# Redesigning a nanobody against a putative S-adenosyl-L-methionine hydrolase

The nanobody covers a patch of helices and neighbouring loops on a putative S-adenosyl-L-methionine hydrolase from Molineuxvirinae. This surface mixes charged side chains, a hydrophobic spot and exposed backbone. All structures and outcomes here are computed predictions, with no binding measurements behind them.

Target (possibly one domain of the protein): MFNTNAKFIVIASTFRFGASQAANIENHVEAHDTLTAHGFTHKDVLGFYKEDGAEVGNAELSLAIPCTTAAQIKSMARLFCGGYNQDCIAVWNRDSNTLWLADKEGHVFHTCGAMHMSKTLPDTQAWTYTGGFYFYAE

Starting nanobody: QVQLQESGGGLVQAGGSLRLSCAASGSISSIDGMGWYRQAPGKQREFVAISIGEDIFYAGSVKGRFTISRDNAKNTVYLQMNSLEPEDTAVYYCNVNQDGEKYWGQGTQVTVSA

Numbering runs sequentially along each chain, with no antibody scheme applied. Mutations are always in the binder, and each round is compared with the baseline, the best design so far.

## Round 1: Positions 50 and 57

Mutating isoleucine 50 to tryptophan and phenylalanine 57 to tyrosine is predicted to impair binding severely. In the baseline, both CDR2 residues lie against target helices: Ile50 on Gly82, and Phe57 on His38, Ser75 and Leu79. The variant cannot be placed reliably. Tryptophan may be too bulky, or tyrosine's hydroxyl may be buried without a partner.

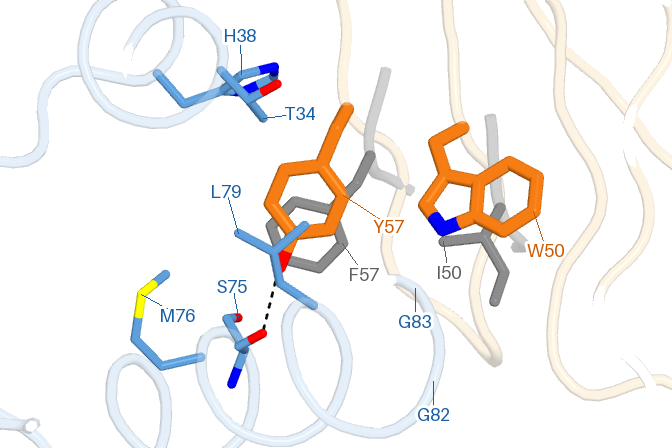
Phenylalanine 57 to tyrosine and isoleucine 50 to tryptophan, with old side chains in gray, new ones in orange and target residues, including His38, Leu79 and Gly82, in blue. Here and below, any dashes link polar atoms that lie close in one sampled model; the text counts only contacts that most of the models share.

## Round 2: Positions 52 and 56

With isoleucine 52 to tyrosine and isoleucine 56 to leucine, computed binding goes down. In CDR2, Ile52 rests on the target's Arg78, while Ile56 only grazes His38. No dependable pose emerges. The aromatic ring is the bigger change and may fit poorly against the arginine, but the two effects cannot be separated.

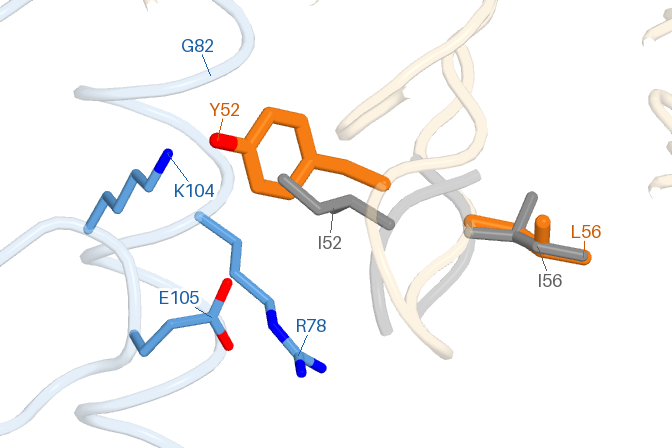
Isoleucine 52 to tyrosine and isoleucine 56 to leucine, with the target's Arg78, Gly82 and Lys104.

## Round 3: Positions 53 and 59

Glycine 53 to asparagine with alanine 59 to leucine gives a large predicted loss. Gly53 sits at the fringe of the target's Arg78, and Ala59 lies against Glu30. The variant's position is uncertain. Both mutations enlarge very small CDR2 residues, so crowding is plausible, and losing glycine could also strain the loop.

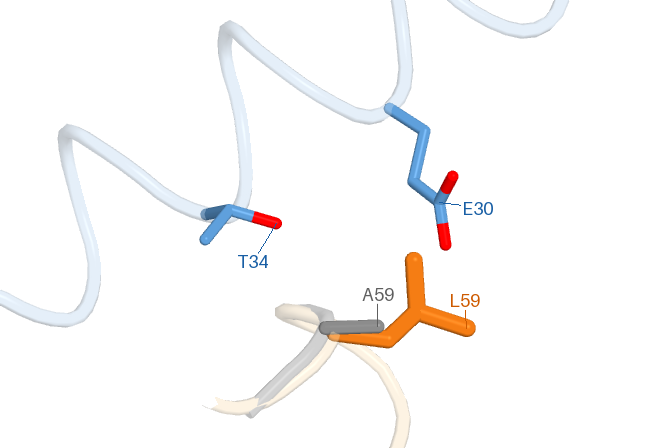
Alanine 59 to leucine, overlaid on the earlier pose near the target's Glu30 and Thr34.

## Round 4: Positions 57 and 102

The variant with phenylalanine 57 to methionine and lysine 102 to arginine is expected to be a much weaker binder. It has no trustworthy pose to compare with Phe57's fit against the target's His38, Ser75 and Leu79, or with CDR3 Lys102's contact with Asn85. Arginine keeps the charge and methionine stays hydrophobic, so shape may matter, particularly the loss of a flat ring.

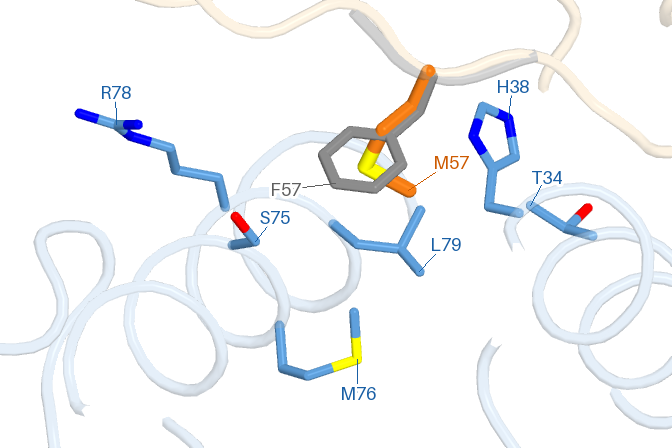
Phenylalanine 57 to methionine, overlaid on the earlier pose beside the target's His38, Ser75 and Leu79.

## Round 5: Positions 54 and 58

Computed binding drops sharply with glutamate 54 to leucine and tyrosine 58 to leucine. In the baseline, Glu54 brushes the target's Arg78, and Tyr58 makes a backbone hydrogen bond to His38. The variant fails to settle into a clear pose. Leucine could make the same backbone bond, so these contacts explain little. Perhaps the acid helps near the arginine, or the ring supports CDR2.

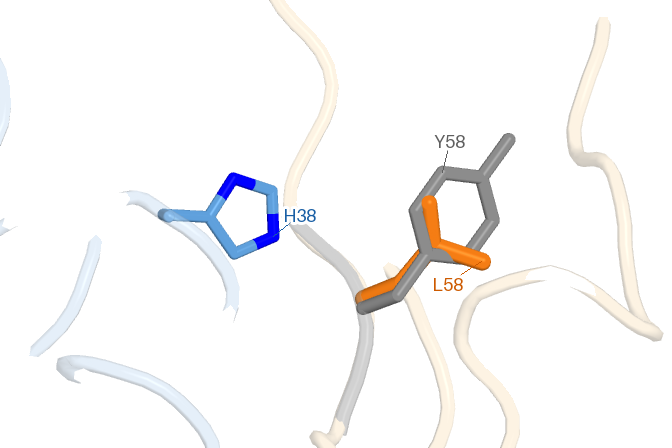
Tyrosine 58 to leucine, overlaid on the earlier pose next to the target's His38.

## Round 6: Positions 28 and 100

Isoleucine 28 to valine with glycine 100 to lysine gives a large predicted gain, and this design becomes the baseline. Position 28, in CDR1, has no persistent target contact before or after. In CDR3, Gly100 only skims the target's Lys104, whereas Lys100 reaches Asp87 and forms a salt bridge.

The pose also shifts. The binder's Asn97 and Lys102 now hydrogen bond to the backbone of the target's Gly82 and Gly83, respectively, and Phe57 adds contact with Thr34. An unfavorable approach between the binder's Asp32 and the target's Glu105 disappears. The binder gives up Tyr37's hydrogen bond to Gly83 and Gln44's contact with Ala23. The new charge pair is a likely contributor, although neither mutation is tested alone.

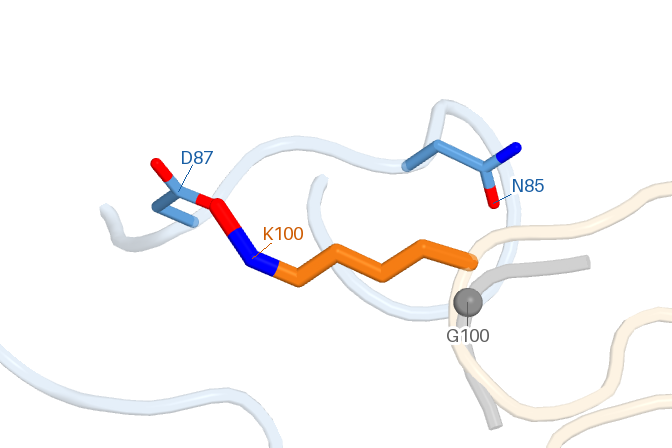
Glycine 100 to lysine near the target's Asn85 and Asp87, with the old binder overlaid on the new pose.

## Round 7: Positions 57 and 102

Phenylalanine 57 to tyrosine with lysine 102 to isoleucine is predicted to weaken binding greatly. In the baseline, Phe57 nestles among the target's Thr34, His38, Ser75 and Leu79, and Lys102 hydrogen bonds to the Gly83 backbone. No reliable complex results. An isoleucine side chain cannot donate a hydrogen bond, and tyrosine's hydroxyl may again be unwelcome.

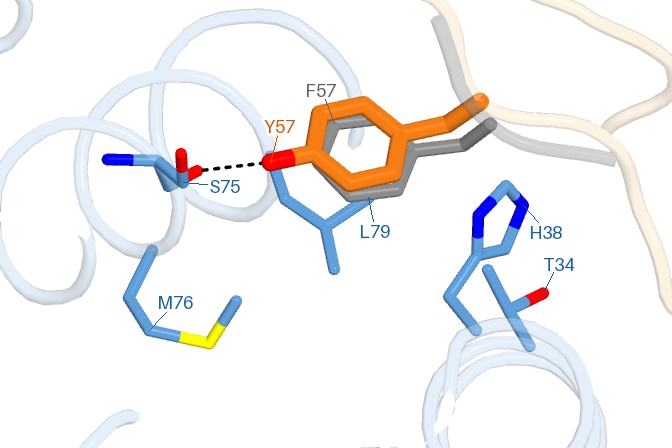
Phenylalanine 57 to tyrosine, with the target's Thr34, His38, Ser75 and Leu79.

## Round 8: Positions 56 and 57

After isoleucine 56 to histidine and phenylalanine 57 to leucine, computed binding falls steeply. Ile56 has only a glancing contact with the target's His38, while Phe57 bridges two helices. The variant's placement is unresolved, but the smaller, branched leucine may cover that spot less well than a ring.

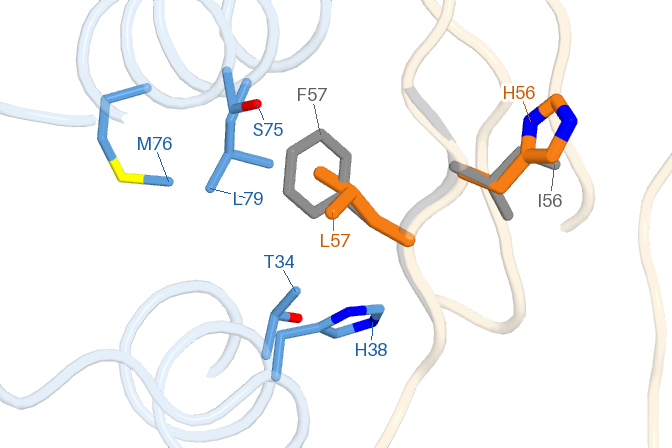
Phenylalanine 57 to leucine and isoleucine 56 to histidine, overlaid on the earlier pose near the target's Thr34, His38 and Leu79.

## Round 9: Positions 53 and 97

Glycine 53 to serine with asparagine 97 to glutamine is expected to make a far weaker binder. Locally, both look fine. Ser53 contacts the target's Arg78 more fully than glycine does, and Gln97 keeps the hydrogen bond to the Gly82 backbone while also leaning on that residue.

However, the pose shifts, and the binder's Phe47, Ile52 and Phe57 lose contact with the target's Glu30, Gly82 and Thr34, respectively. The larger side chains may gain their contacts by nudging the rest of the binder out of place.

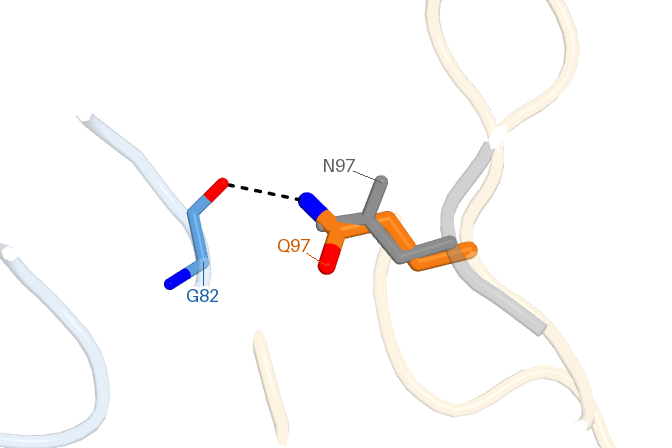
Asparagine 97 to glutamine beside the target's Gly82, with the old binder overlaid on the new pose.

## Round 10: Positions 52 and 55

A large predicted loss follows isoleucine 52 to methionine and aspartate 55 to tyrosine. In the baseline, Ile52 lies on the target's Arg78 and Gly82. Asp55, also in CDR2, hydrogen bonds to Ser75 and forms a salt bridge with Arg78. The variant has no convincing pose. Tyrosine trades a compact acid for a bulky ring, and flexible methionine may fit less snugly than isoleucine.

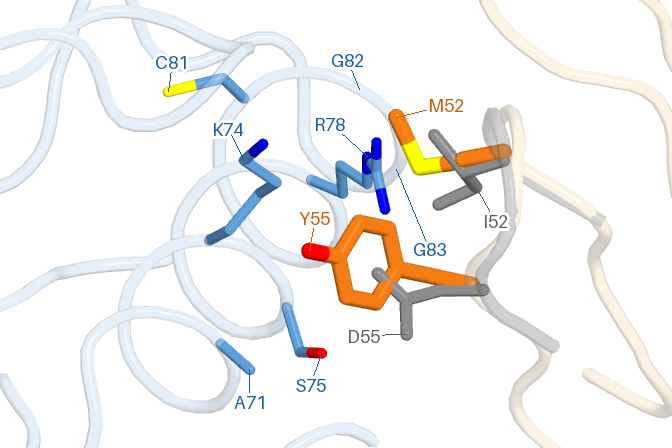
Aspartate 55 to tyrosine and isoleucine 52 to methionine, overlaid on the earlier pose near the target's Ser75, Arg78 and Gly82.

## Round 11: Positions 55 and 58

Aspartate 55 to serine with tyrosine 58 to phenylalanine is predicted to improve binding, and both mutations enter the baseline. Ser55 gives up the salt bridge and the contact with the target's Ser75, but hydrogen bonds to Arg78. Phe58 keeps the backbone hydrogen bond to His38, which needs no side-chain hydroxyl.

Elsewhere, the binder's framework Tyr37 gains a hydrogen bond to the target's Glu30, and Lys100 settles against Asn85. Either mutation could be responsible, but a small polar residue evidently can stand in for the acid at 55.

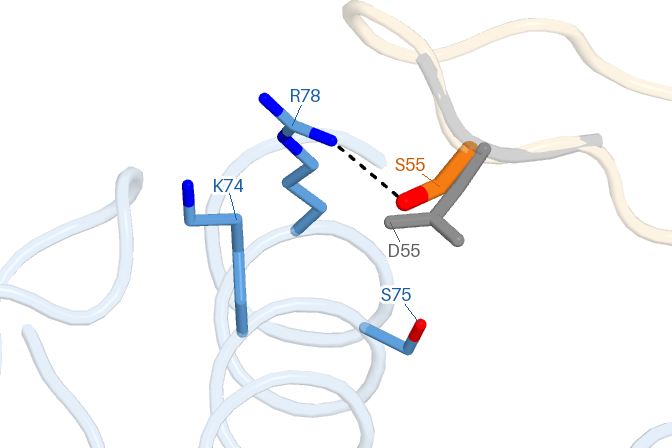
Aspartate 55 to serine, with the target's Lys74, Ser75 and Arg78.

## Round 12: Positions 32 and 100

Computed binding goes down substantially with aspartate 32 to tryptophan and lysine 100 to histidine. In the baseline, CDR1 Asp32 forms a salt bridge with the target's Lys104, while Lys100 pairs with Asp87 and makes a backbone hydrogen bond to Asn85. The variant cannot be positioned with confidence. Tryptophan is uncharged and histidine is short and mostly neutral, so both charge pairs are probably lost.

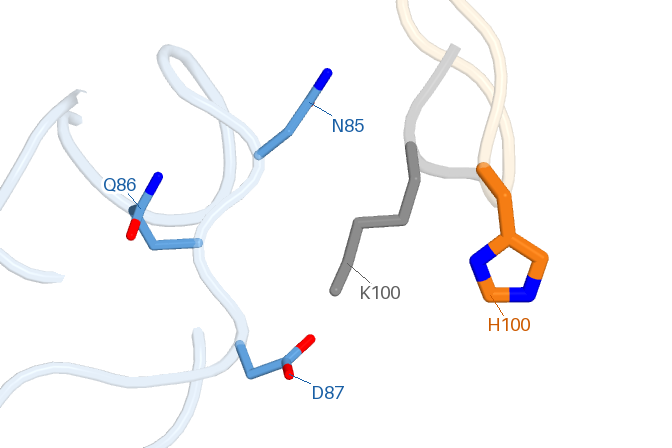
Lysine 100 to histidine, overlaid on the earlier pose near the target's Asn85, Gln86 and Asp87.

## Round 13: Positions 53 and 55

Glycine 53 to tryptophan with serine 55 to proline is predicted to impair binding heavily. Both positions adjoin the target's Arg78, Gly53 loosely and Ser55 through a hydrogen bond. The new pose is indeterminate. Proline removes the hydroxyl and constrains the backbone, while tryptophan adds great bulk, so either could distort this part of CDR2.

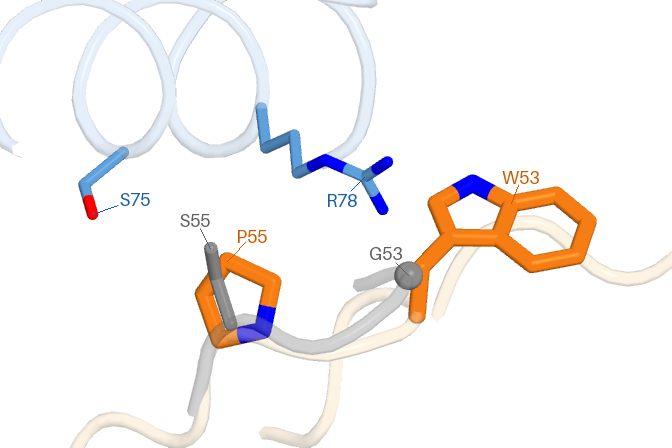
Serine 55 to proline and glycine 53 to tryptophan, with the target's Ser75 and Arg78.

## Round 14: Positions 57 and 100

With phenylalanine 57 to histidine and lysine 100 to tyrosine, the nanobody is expected to be a much weaker binder. It adopts a different pose. His57 leaves the spot around the target's His38 and Leu79 and touches Glu60. Tyr100, no longer near Asp87, hydrogen bonds to the backbone of the target's Phe2 and lies against residues including Thr4, His42 and Pro66. Losing a hydrophobic ring and a positive charge together may leave too little to hold the original orientation.

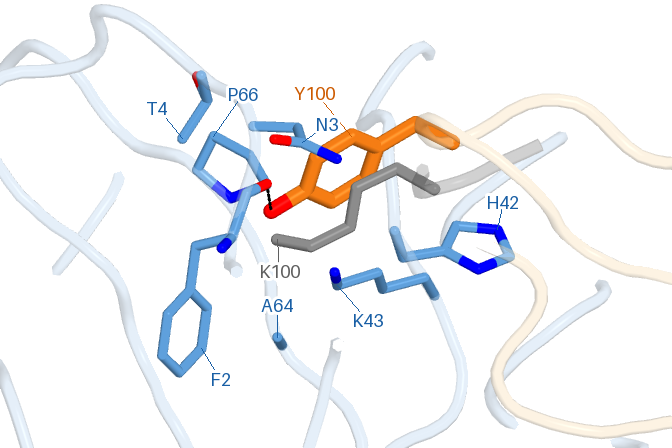
Lysine 100 to tyrosine near the target's Phe2, His42 and Pro66, with the old binder overlaid on the new pose.

## Round 15: Positions 55 and 57

Serine 55 to alanine with phenylalanine 57 to leucine brings a large predicted loss. Alanine lacks the hydroxyl that lets serine hydrogen bond to the target's Arg78, and leucine lacks the ring that lies between His38 and Leu79. With no well-defined pose for the variant, either remains a possible cause.

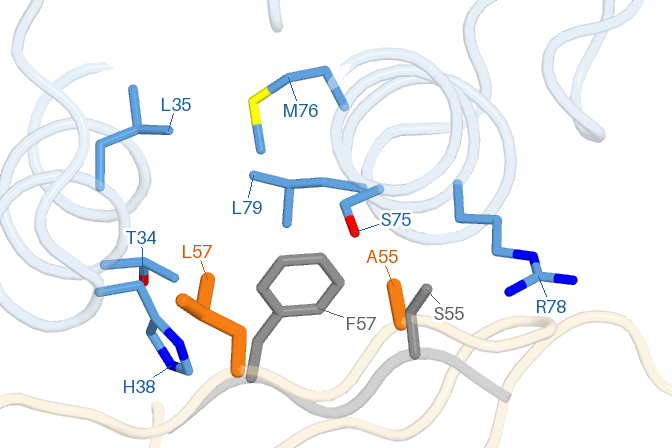
Phenylalanine 57 to leucine and serine 55 to alanine, overlaid on the earlier pose near the target's His38, Arg78 and Leu79.

## Round 16: Positions 55 and 57

For serine 55 to aspartate with phenylalanine 57 to leucine, computed binding is again far lower. No credible pose appears. Aspartate pairs well with the target's Arg78 in earlier baselines, so suspicion falls on replacing Phe57 against Thr34, His38, Ser75 and Leu79. Leu57 has now accompanied a large predicted loss with three different partner mutations.

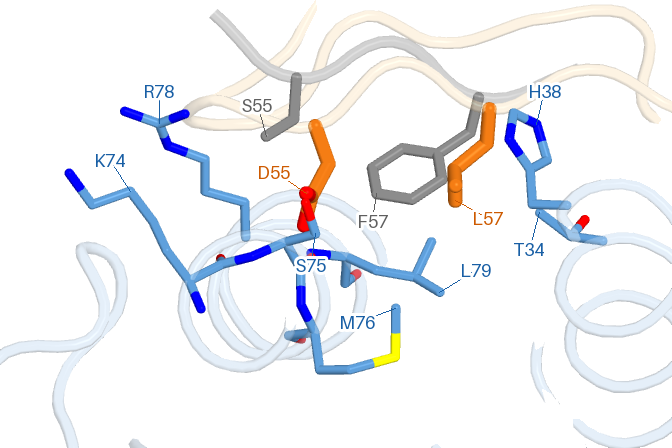
Phenylalanine 57 to leucine and serine 55 to aspartate, overlaid on the earlier pose near the target's His38, Ser75, Arg78 and Leu79.

## Round 17: Positions 55 and 56

Serine 55 to aspartate with isoleucine 56 to asparagine is predicted to improve binding, and the pair is carried into the baseline. Where serine hydrogen bonds to the target's Arg78, Asp55 restores the salt bridge with it and the hydrogen bond to Ser75. Asn56, like isoleucine, hardly reaches His38.

The recovered interactions are a plausible explanation, but a polar residue might also suit the peripheral position 56. This result further implicates Leu57 in round 16, and hints that round 11's predicted gain may owe more to Phe58 than to Ser55.

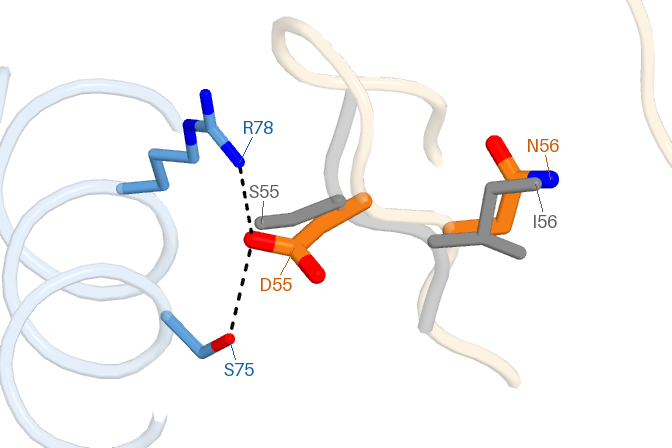
Serine 55 to aspartate and isoleucine 56 to asparagine, with the target's Ser75 and Arg78.

## Round 18: Positions 52 and 54

Isoleucine 52 to tryptophan with glutamate 54 to tyrosine sends computed binding sharply down. In the baseline, Ile52 fits against the target's Arg78 and Gly82, with Glu54 at the arginine's edge. The variant yields no reliable pose. Two large rings may crowd this helix, and a negative charge near the arginine is lost too.

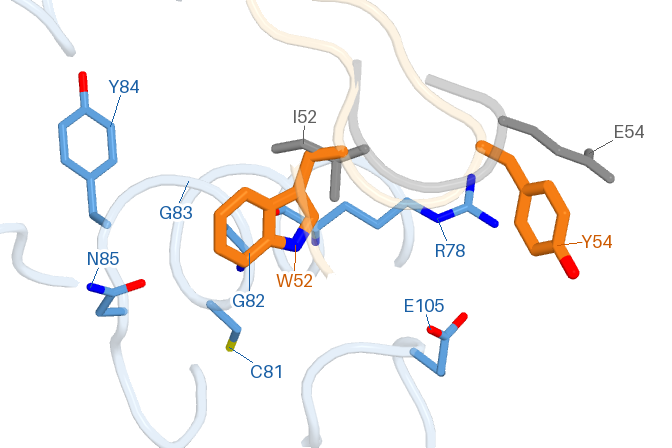
Isoleucine 52 to tryptophan and glutamate 54 to tyrosine, overlaid on the earlier pose near the target's Arg78, Gly82 and Gly83.

## The best design and what the target favors

The round 17 design is the best overall. It has a confidently modelled interface and is expected to be a much stronger binder than the starting nanobody. It carries Val28, Asn56, Phe58 and Lys100, with position 55 back at aspartate.

Final nanobody: QVQLQESGGGLVQAGGSLRLSCAASGSVSSIDGMGWYRQAPGKQREFVAISIGEDNFFAGSVKGRFTISRDNAKNTVYLQMNSLEPEDTAVYYCNVNQDKEKYWGQGTQVTVSA

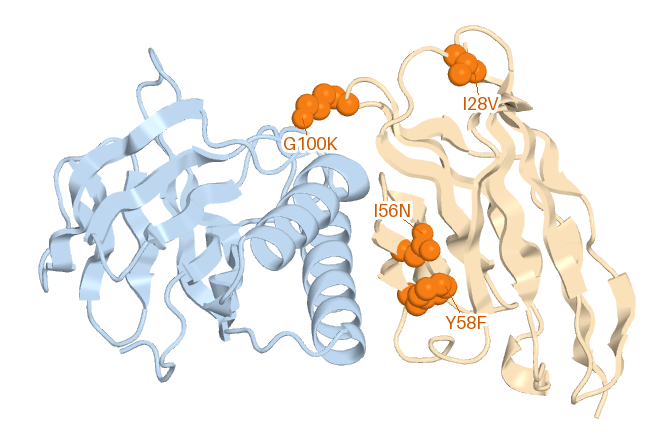
The whole final complex, with the target in pale blue, the binder in pale orange and side chains that differ from the start as orange spheres.

Because mutations always come in pairs, preferences at individual positions are inferences. The most consistent is for phenylalanine at binder position 57, against the target's Thr34, His38, Ser75 and Leu79. Every variant with tyrosine, methionine, leucine or histidine there shows a large predicted loss.

Around that ring, the predictions favor complementary charges: binder Lys100 for the target's Asp87, Asp32 for Lys104, and Asp55 for Arg78, although serine also serves at 55. They favor Ile52 against the target's Arg78 and Gly82, and hydrogen bond donors, Asn97 and Lys102, facing the backbone of Gly82 and Gly83. Position 58 bonds to the target's His38 through its backbone and accommodates phenylalanine or tyrosine. The framework completes the interface, with Tyr37 and Phe47 at the target's Glu30, Gln44 at Glu26, Gly60 at Asp33, and Lys63 at Ala37 and His38.

The predictions argue against replacing Phe57, removing the charges at 32 and 100 together, or adding bulk at binder positions 50, 52, 53, 59 and 97. They favor a compact CDR2 that lies close to the target's helices, with well-matched charges around it.